Student: An exposed tyrosine marks this site on the surface-adhesin E family protein of the Acinetobacter calcoaceticus/baumannii complex.

The target is: MNMKFKLLFLLTLTIFINQSIFANMKVLMHSDEKQDTHVLKNTITQVKSNIKRYWLETRYKEDVEYQNTIVYKKGQYTKELYESNCQQNTYKNLVRIVYNEDNTVQDSFTRTDKEIVVKHVVPESNGEEVQNYVCKN

The starting 72-residue minibinder is: MTKKELIDYLKFRLREALKRVAPSSVSEEEIDEAVEAFSKKLEALDDALDEVDEEEDAIVRAFVKQWKRSRQ

Predicted complex (target, then binder):
């Protein structure tokens, strides 16, 4: 194996390793024409027995509208902190951060205790896929 | 959660959001009027709430943006 071939092999191996590292940071949970949602894998922590805390990232591929009002622009993304109860099959949202496409923060808020709502996982929903993943990992 | 409970929760969320973004010159009465005006829009769309697959945060965010536009 000559010098040029060894250097090419080493370079391609380095590229492959880097791609694998990025794939392990985010796990795709849902993708459609409007948005992609990932679990940020390395943020999954067990905070109590049967309670997982984790970040989700949602990226919008189209403008999201409600009653003729653009809520999220194409290219914006959110990061949301959740806690899931794996025994009761419930979850709650704690924090939402809205980012512009240039990675600046547009809006950020932390829910108060009165703003937190515990929700049950709906069977066959995108939320069920997330719940199953985080509760197994 | 019933539709009434959801509407009451969204009214609470909208009120808190408006309190955070409103200038100090905006009175609590003005915020209450905005919350009630938007809640009437939700009540008038009874069936739409049953079929809305959007996050509750998206609805509150839309109403805050609509409120800001109405003030300009």

How do they meet?

Tutor: The binder's third helix lies against that tyrosine, Tyr66, and reaches target Arg96 and Arg111. Its first helix covers target Glu115. All structures and outcomes here come from computation, not measurement.

Student: Does the binder substitution Arg13→Ser help, hurt, or make no difference?

Tutor: It hurts predicted binding badly. Arg13, in the first helix, rests against target Glu115 despite the like charge of nearby Arg111. Serine gives no reliable binding arrangement, perhaps because it lacks the reach.

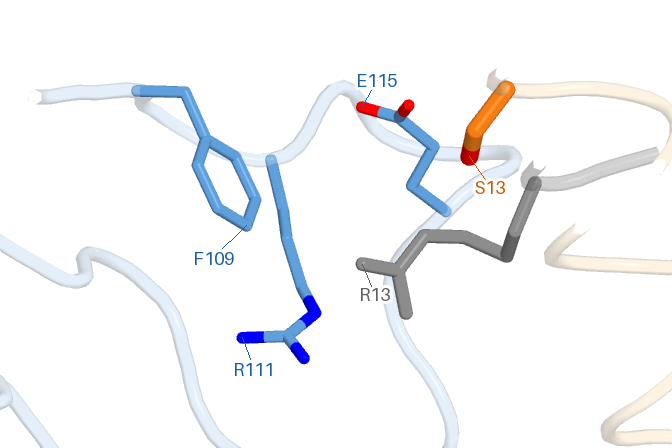
Arg13→Ser overlaid on the earlier pose, with the old side chain gray, the new orange, and target Phe109, Arg111 and Glu115 blue. Only one of the repeated predictions is pictured each time, with dashes for its possible hydrogen bonds; the text goes by what most predictions agree on, which may be fewer bonds.

Student: Is Ala62→Ser positive, negative, or null for affinity?

Tutor: Strongly negative, the predictions say. This third-helix alanine sits against target Tyr66 and Thr69. With serine the binder cannot be placed confidently, so a hydroxyl may suit that spot poorly.

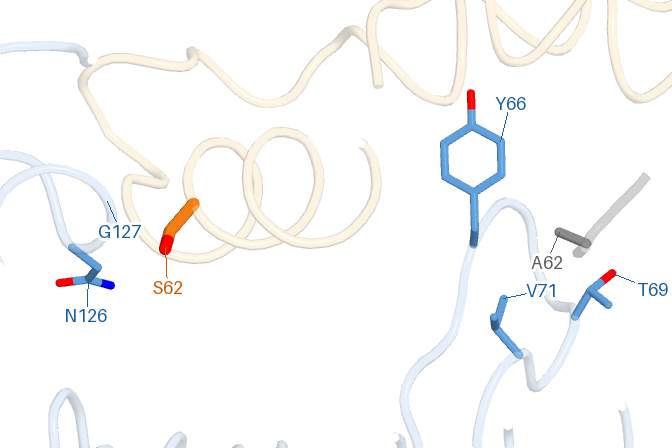
Ala62→Ser overlaid on the earlier pose, near target Tyr66, Thr69 and Val71.

Student: Which way does Tyr9→Trp shift affinity?

Tutor: Downward, with a large drop expected. Tyr9, in the first helix, touches target Glu115 and Val117 and hydrogen-bonds to the Glu115 backbone. Tryptophan, bulkier and without the hydroxyl, leaves the docking uncertain.

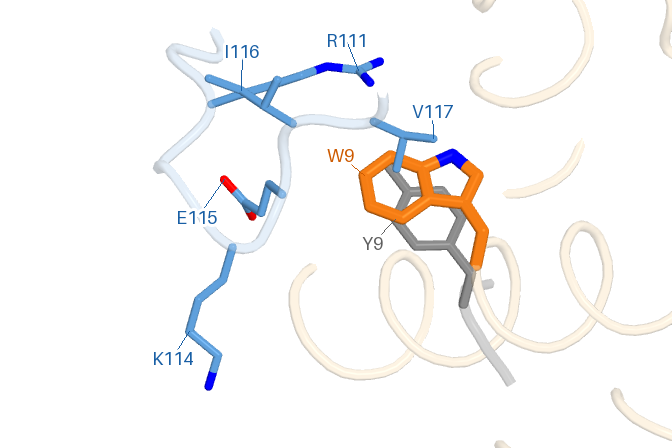
Tyr9→Trp beside target Lys114, Glu115 and Val117.

Student: Does the candidate with Asp53→Pro and Glu54→Gln bind more tightly than the start?

Tutor: Yes, it is predicted to, and it becomes the current lead. Neither original third-helix residue has a lasting target contact. Pro53 now grazes target Tyr91 and Lys119, and Gln54 grazes target Arg96. Proline may steady the start of the helix, but neither substitution can be credited alone.

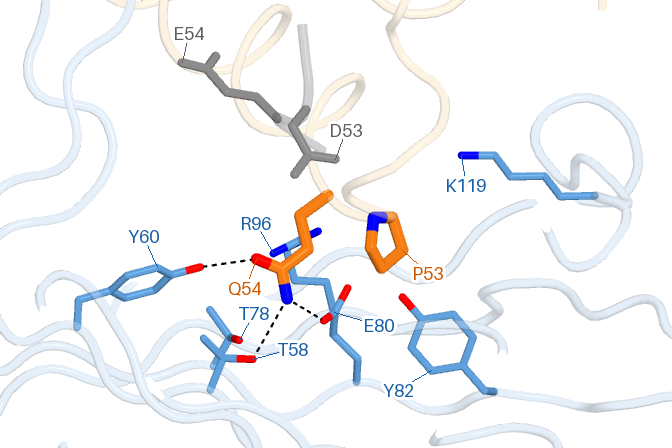
Asp53→Pro and Glu54→Gln near target Glu80, Arg96 and Lys119, with the old binder overlaid on the new pose.

Student: What does Tyr9→Phe do to binding?

Tutor: Decline, and a steep one as modelled. Phenylalanine still meets target Val117 but loses Glu115, including the backbone hydrogen bond. Together with the tryptophan result, this suggests the hydroxyl matters.

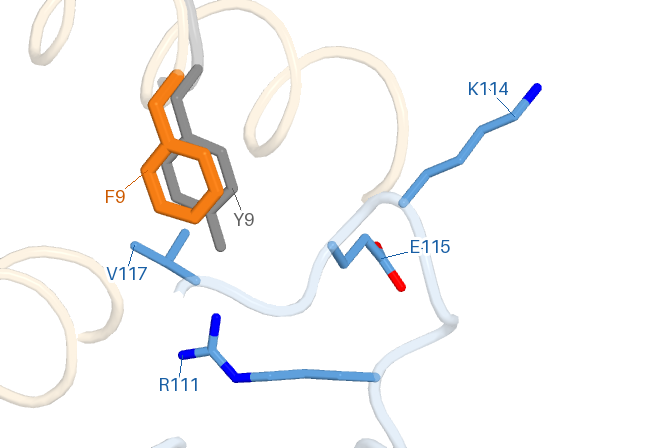
Tyr9→Phe beside target Glu115 and Val117.

Student: On the current lead, is Ala62→Ser helpful, harmful, or neutral?

Tutor: Harmful, by prediction. Serine keeps alanine's contacts and adds a hydrogen bond to the backbone of target Tyr66. However, binder Phe63 loses that tyrosine, and binder Gln66 loses its bond to the backbone of target Gln67. The new bond seems not to repay those losses.

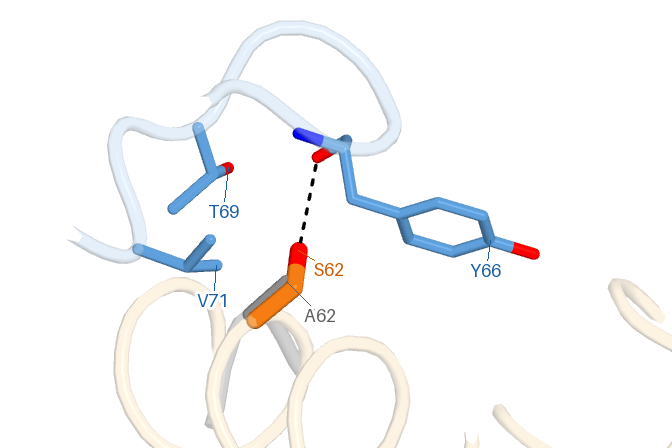
Ala62→Ser beside target Tyr66, Thr69 and Val71.

Student: Would you rate Asp57→Glu positive, negative, or null?

Tutor: Very negative for computed affinity. Asp57, in the third helix, forms salt bridges with target Arg96 and Arg111. Glutamate keeps the charge yet yields no dependable complex, which suggests that length matters too.

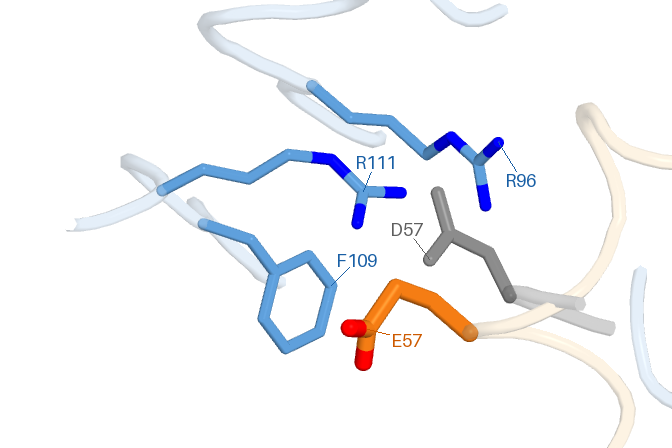
Asp57→Glu beside target Arg96, Phe109 and Arg111.

Student: Where does affinity go with Glu56→Lys plus Arg61→Leu?

Tutor: Sharply downward, as predicted. In the third helix, Glu56 pairs with target Lys119, while Arg61 pairs with target Asp107 and hydrogen-bonds to Gln106 and the Val71 backbone. All those links vanish, although leucine lies against target Val71, Tyr72, Asp107 and Phe109. The binder also shifts, costing its Tyr9 the backbone bond. Either substitution could be responsible.

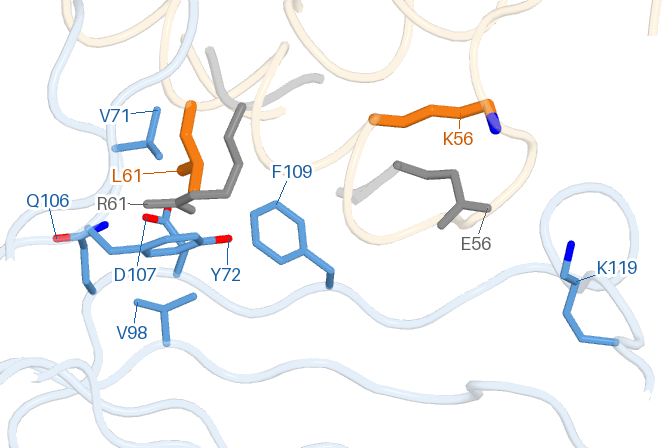
Glu56→Lys and Arg61→Leu among target Val71, Tyr72, Asp107 and Lys119.

Student: Does the Lys41→Asn candidate bind more tightly than the current lead?

Tutor: No, modelled binding is much weaker. Either residue at this second-helix position only brushes target Gln67. Binder Phe63 loses target Tyr66, but the local contacts don't explain so large a drop.

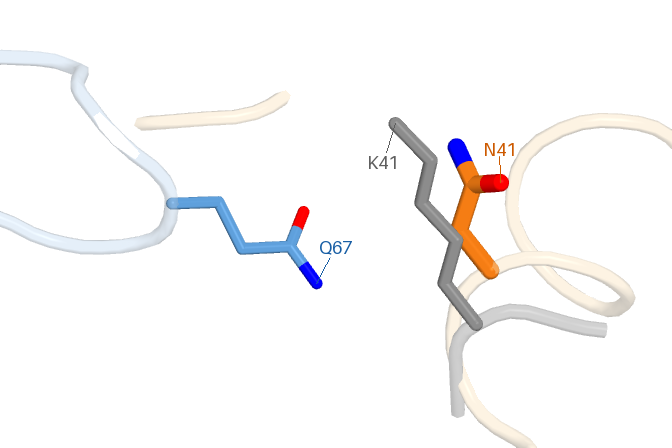
Lys41→Asn beside target Gln67.

Student: What is your a verdict on Ala58→Ile?

Tutor: Improvement in predicted binding, so it is carried forward. Alanine scarcely reaches target Val71 from the third helix, whereas isoleucine nestles against Val64, Tyr66 and Val71. Covering that hydrophobic patch probably outweighs the loss of binder Arg61's hydrogen bond to the Val71 backbone.

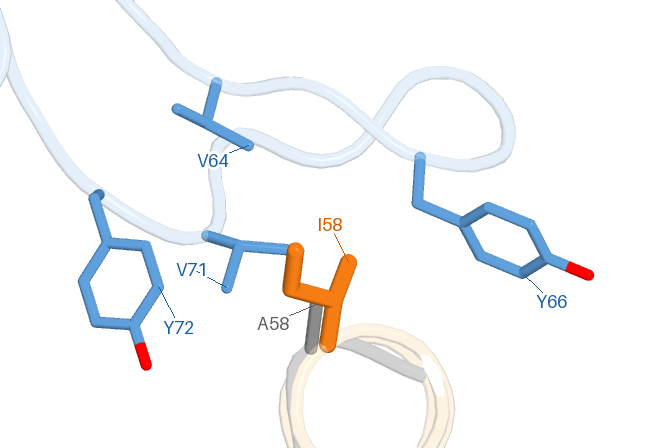
Ala58→Ile among target Val64, Tyr66, Val71 and Tyr72.

Student: Does Glu51→Leu help, hurt, or do neither?

Tutor: It is expected to help, and it joins the current lead. This loop position keeps its backbone hydrogen bond to target Lys119 but stops leaning on that residue, while binder Ile58 gains target Tyr72. The benefit may be indirect.

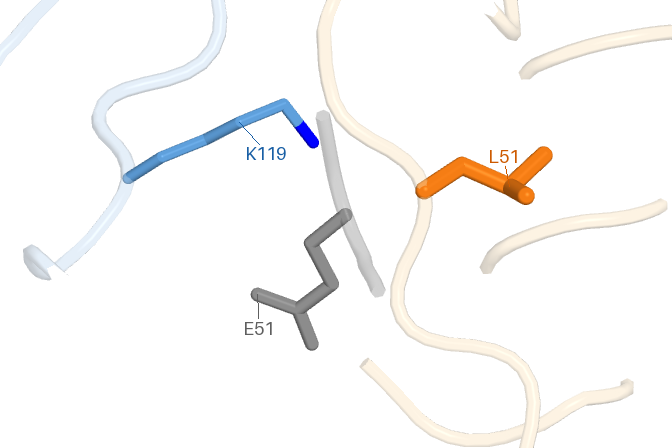
Glu51→Leu beside target Lys119.

Student: Is Arg13→Phe with Arg61→Glu positive, negative, or null?

Tutor: Heavily negative in the predictions. Position 13 exchanges target Phe109 and Glu115 for Arg111. Glu61 gains a salt bridge to target Arg96 and a hydrogen bond to Tyr72, but gives up Gln106 and Asp107. Binder Phe63 also loses target Tyr66. Relieving like-charge pairings apparently isn't enough, though the two effects can't be separated.

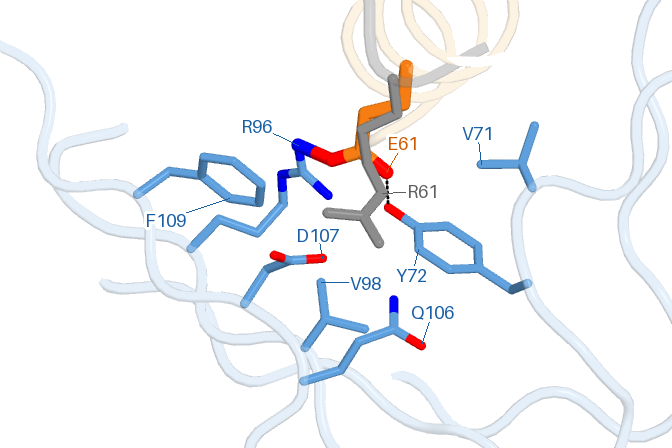
Arg61→Glu among target Tyr72, Arg96, Gln106 and Asp107.

Student: In which direction does Ser27→Thr move affinity?

Tutor: Neither; computed affinity is about the same, and the current lead stays. Neither residue engages the target steadily from this loop.

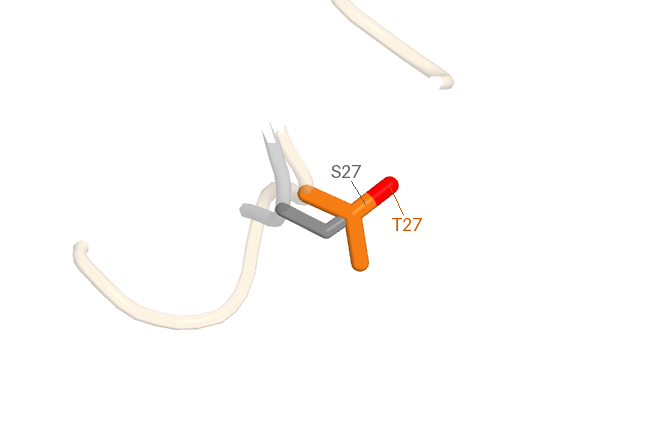
Ser27→Thr, with no target residue close enough to draw.

Student: Does Arg13→Leu tighten binding?

Tutor: No, it is predicted to weaken it. Leucine keeps target Glu115 and removes a positive charge near Arg96 and Arg111, but loses Phe109. Arginine's long reach may be worth the repulsion.

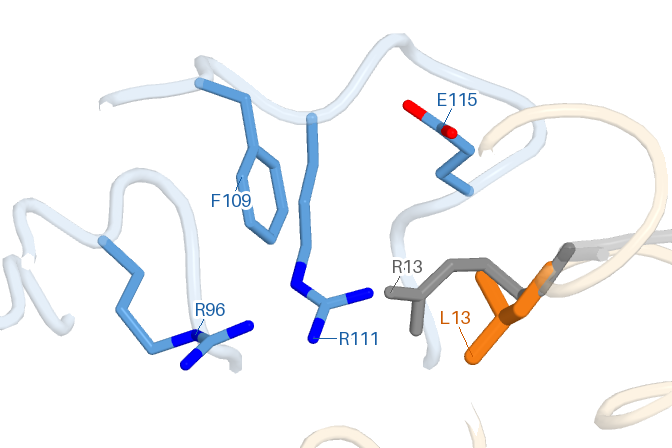
Arg13→Leu among target Arg96, Phe109, Arg111 and Glu115.

Student: How would you sum up Lys41→Tyr?

Tutor: Decline, predicted to be severe. Lysine only skims target Gln67, yet tyrosine leaves no trustworthy placement. That faint contact offers no explanation.

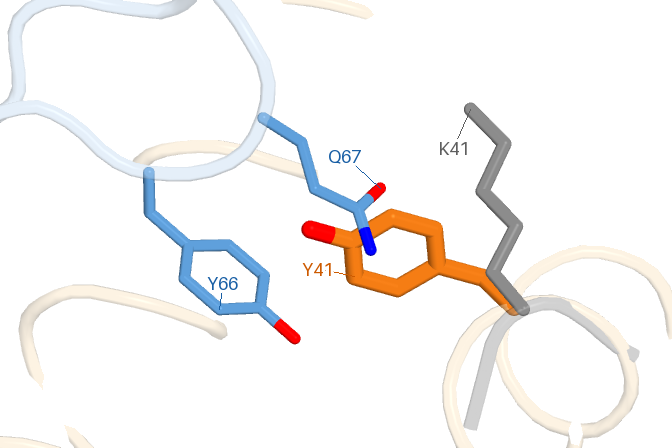
Lys41→Tyr overlaid on the earlier pose, near target Tyr66 and Gln67.

Student: Do Met1→Phe and Lys41→Ala together help, hurt, or change nothing?

Tutor: They hurt modelled binding greatly. Phenylalanine at the binder's tip touches target Val117 as methionine does, and alanine loses the light contact with target Gln67. The other Lys41 candidates cast suspicion on alanine, but this pair doesn't isolate it.

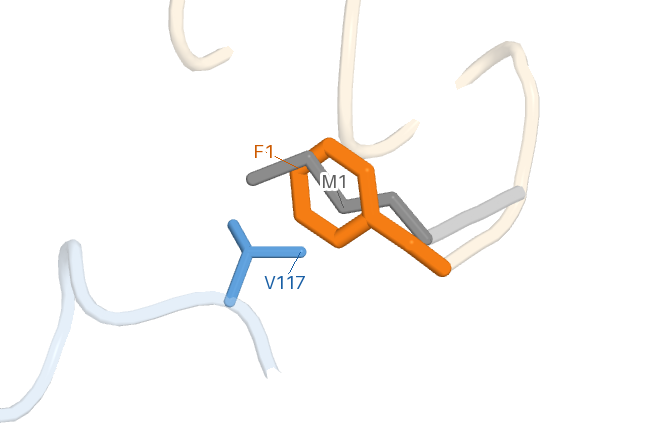
Met1→Phe beside target Val117, with the old binder overlaid on the new pose.

Student: Positive, negative, or null for Lys41→Gln with Asp57→Gln?

Tutor: Deeply negative, by prediction, with no convincing bound structure. Neutral glutamine cannot replace Asp57's salt bridges to target Arg96 and Arg111, but binder position 41 is sensitive too, so either could be the cause.

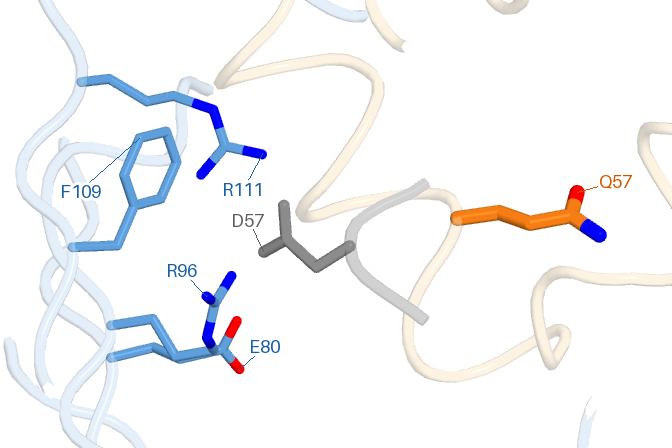
Asp57→Gln overlaid on the earlier pose, near target Glu80, Arg96 and Arg111.

Student: Does Asp8→Glu send affinity up or down?

Tutor: Neither, as computed, so it isn't kept. Both first-helix acids lack a steady target contact, and binder Lys41 settling against target Gln67 brings no evident gain.

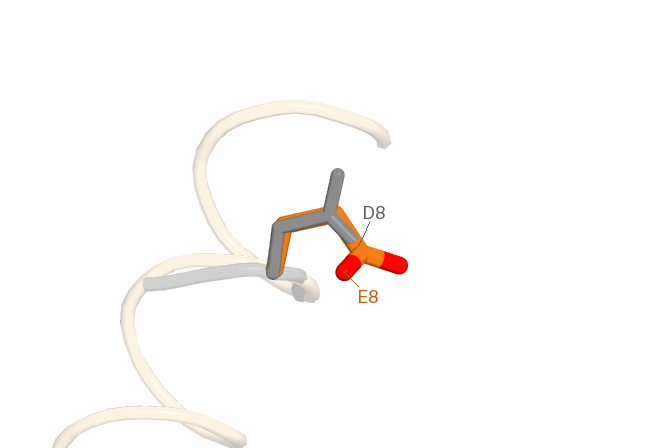
Asp8→Glu, with no target residue near enough to show.

Student: Does the Ile59→Leu candidate bind more tightly than the current lead?

Tutor: No, far weaker binding is expected. Both residues meet target Tyr66 from the third helix, but binder Glu56 loses its salt bridge to target Arg111, and binder Ile58 loses target Tyr72. The different branching may unsettle its neighbours.

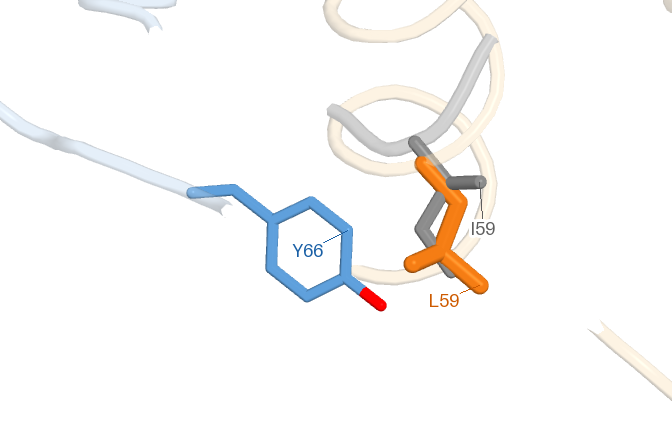
Ile59→Leu beside target Tyr66.

Student: Which design is best overall?

Tutor: The one carrying Glu51→Leu, Asp53→Pro, Glu54→Gln and Ala58→Ile. It is predicted to be far better than the start, with a confidently modelled interface.

Its sequence is: MTKKELIDYLKFRLREALKRVAPSSVSEEEIDEAVEAFSKKLEALDDALDLVPQEEDIIVRAFVKQWKRSRQ

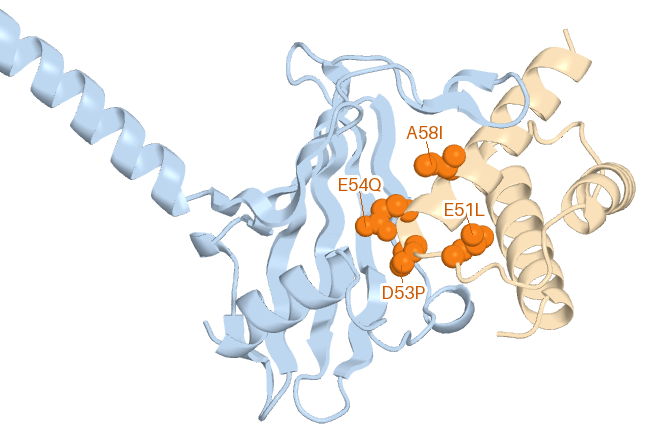
The final complex, with the target pale blue, the binder pale orange, and side chains that differ from the start as orange spheres.

Student: What does this target want from a binder?

Tutor: The predictions favor closely fitted hydrophobic side chains around target Val64, Tyr66, Val71 and Tyr72: isoleucines at binder positions 58 and 59, and a small alanine at 62. They favor binder Asp57 between target Arg96 and Arg111, and binder Tyr9, with its hydroxyl, and the long Arg13 beside target Glu115. Leucine is preferred to glutamate at binder position 51.

On the evidence of paired substitutions only, they also favor binder Glu56 and Arg61, facing target Lys119 and Asp107, and binder Pro53 and Gln54, which end up against target Tyr91 and Glu80.

They advise against replacing binder Lys41, for reasons that remain unclear, and against even conservative-looking substitutions at binder positions 9, 57, 59 and 62.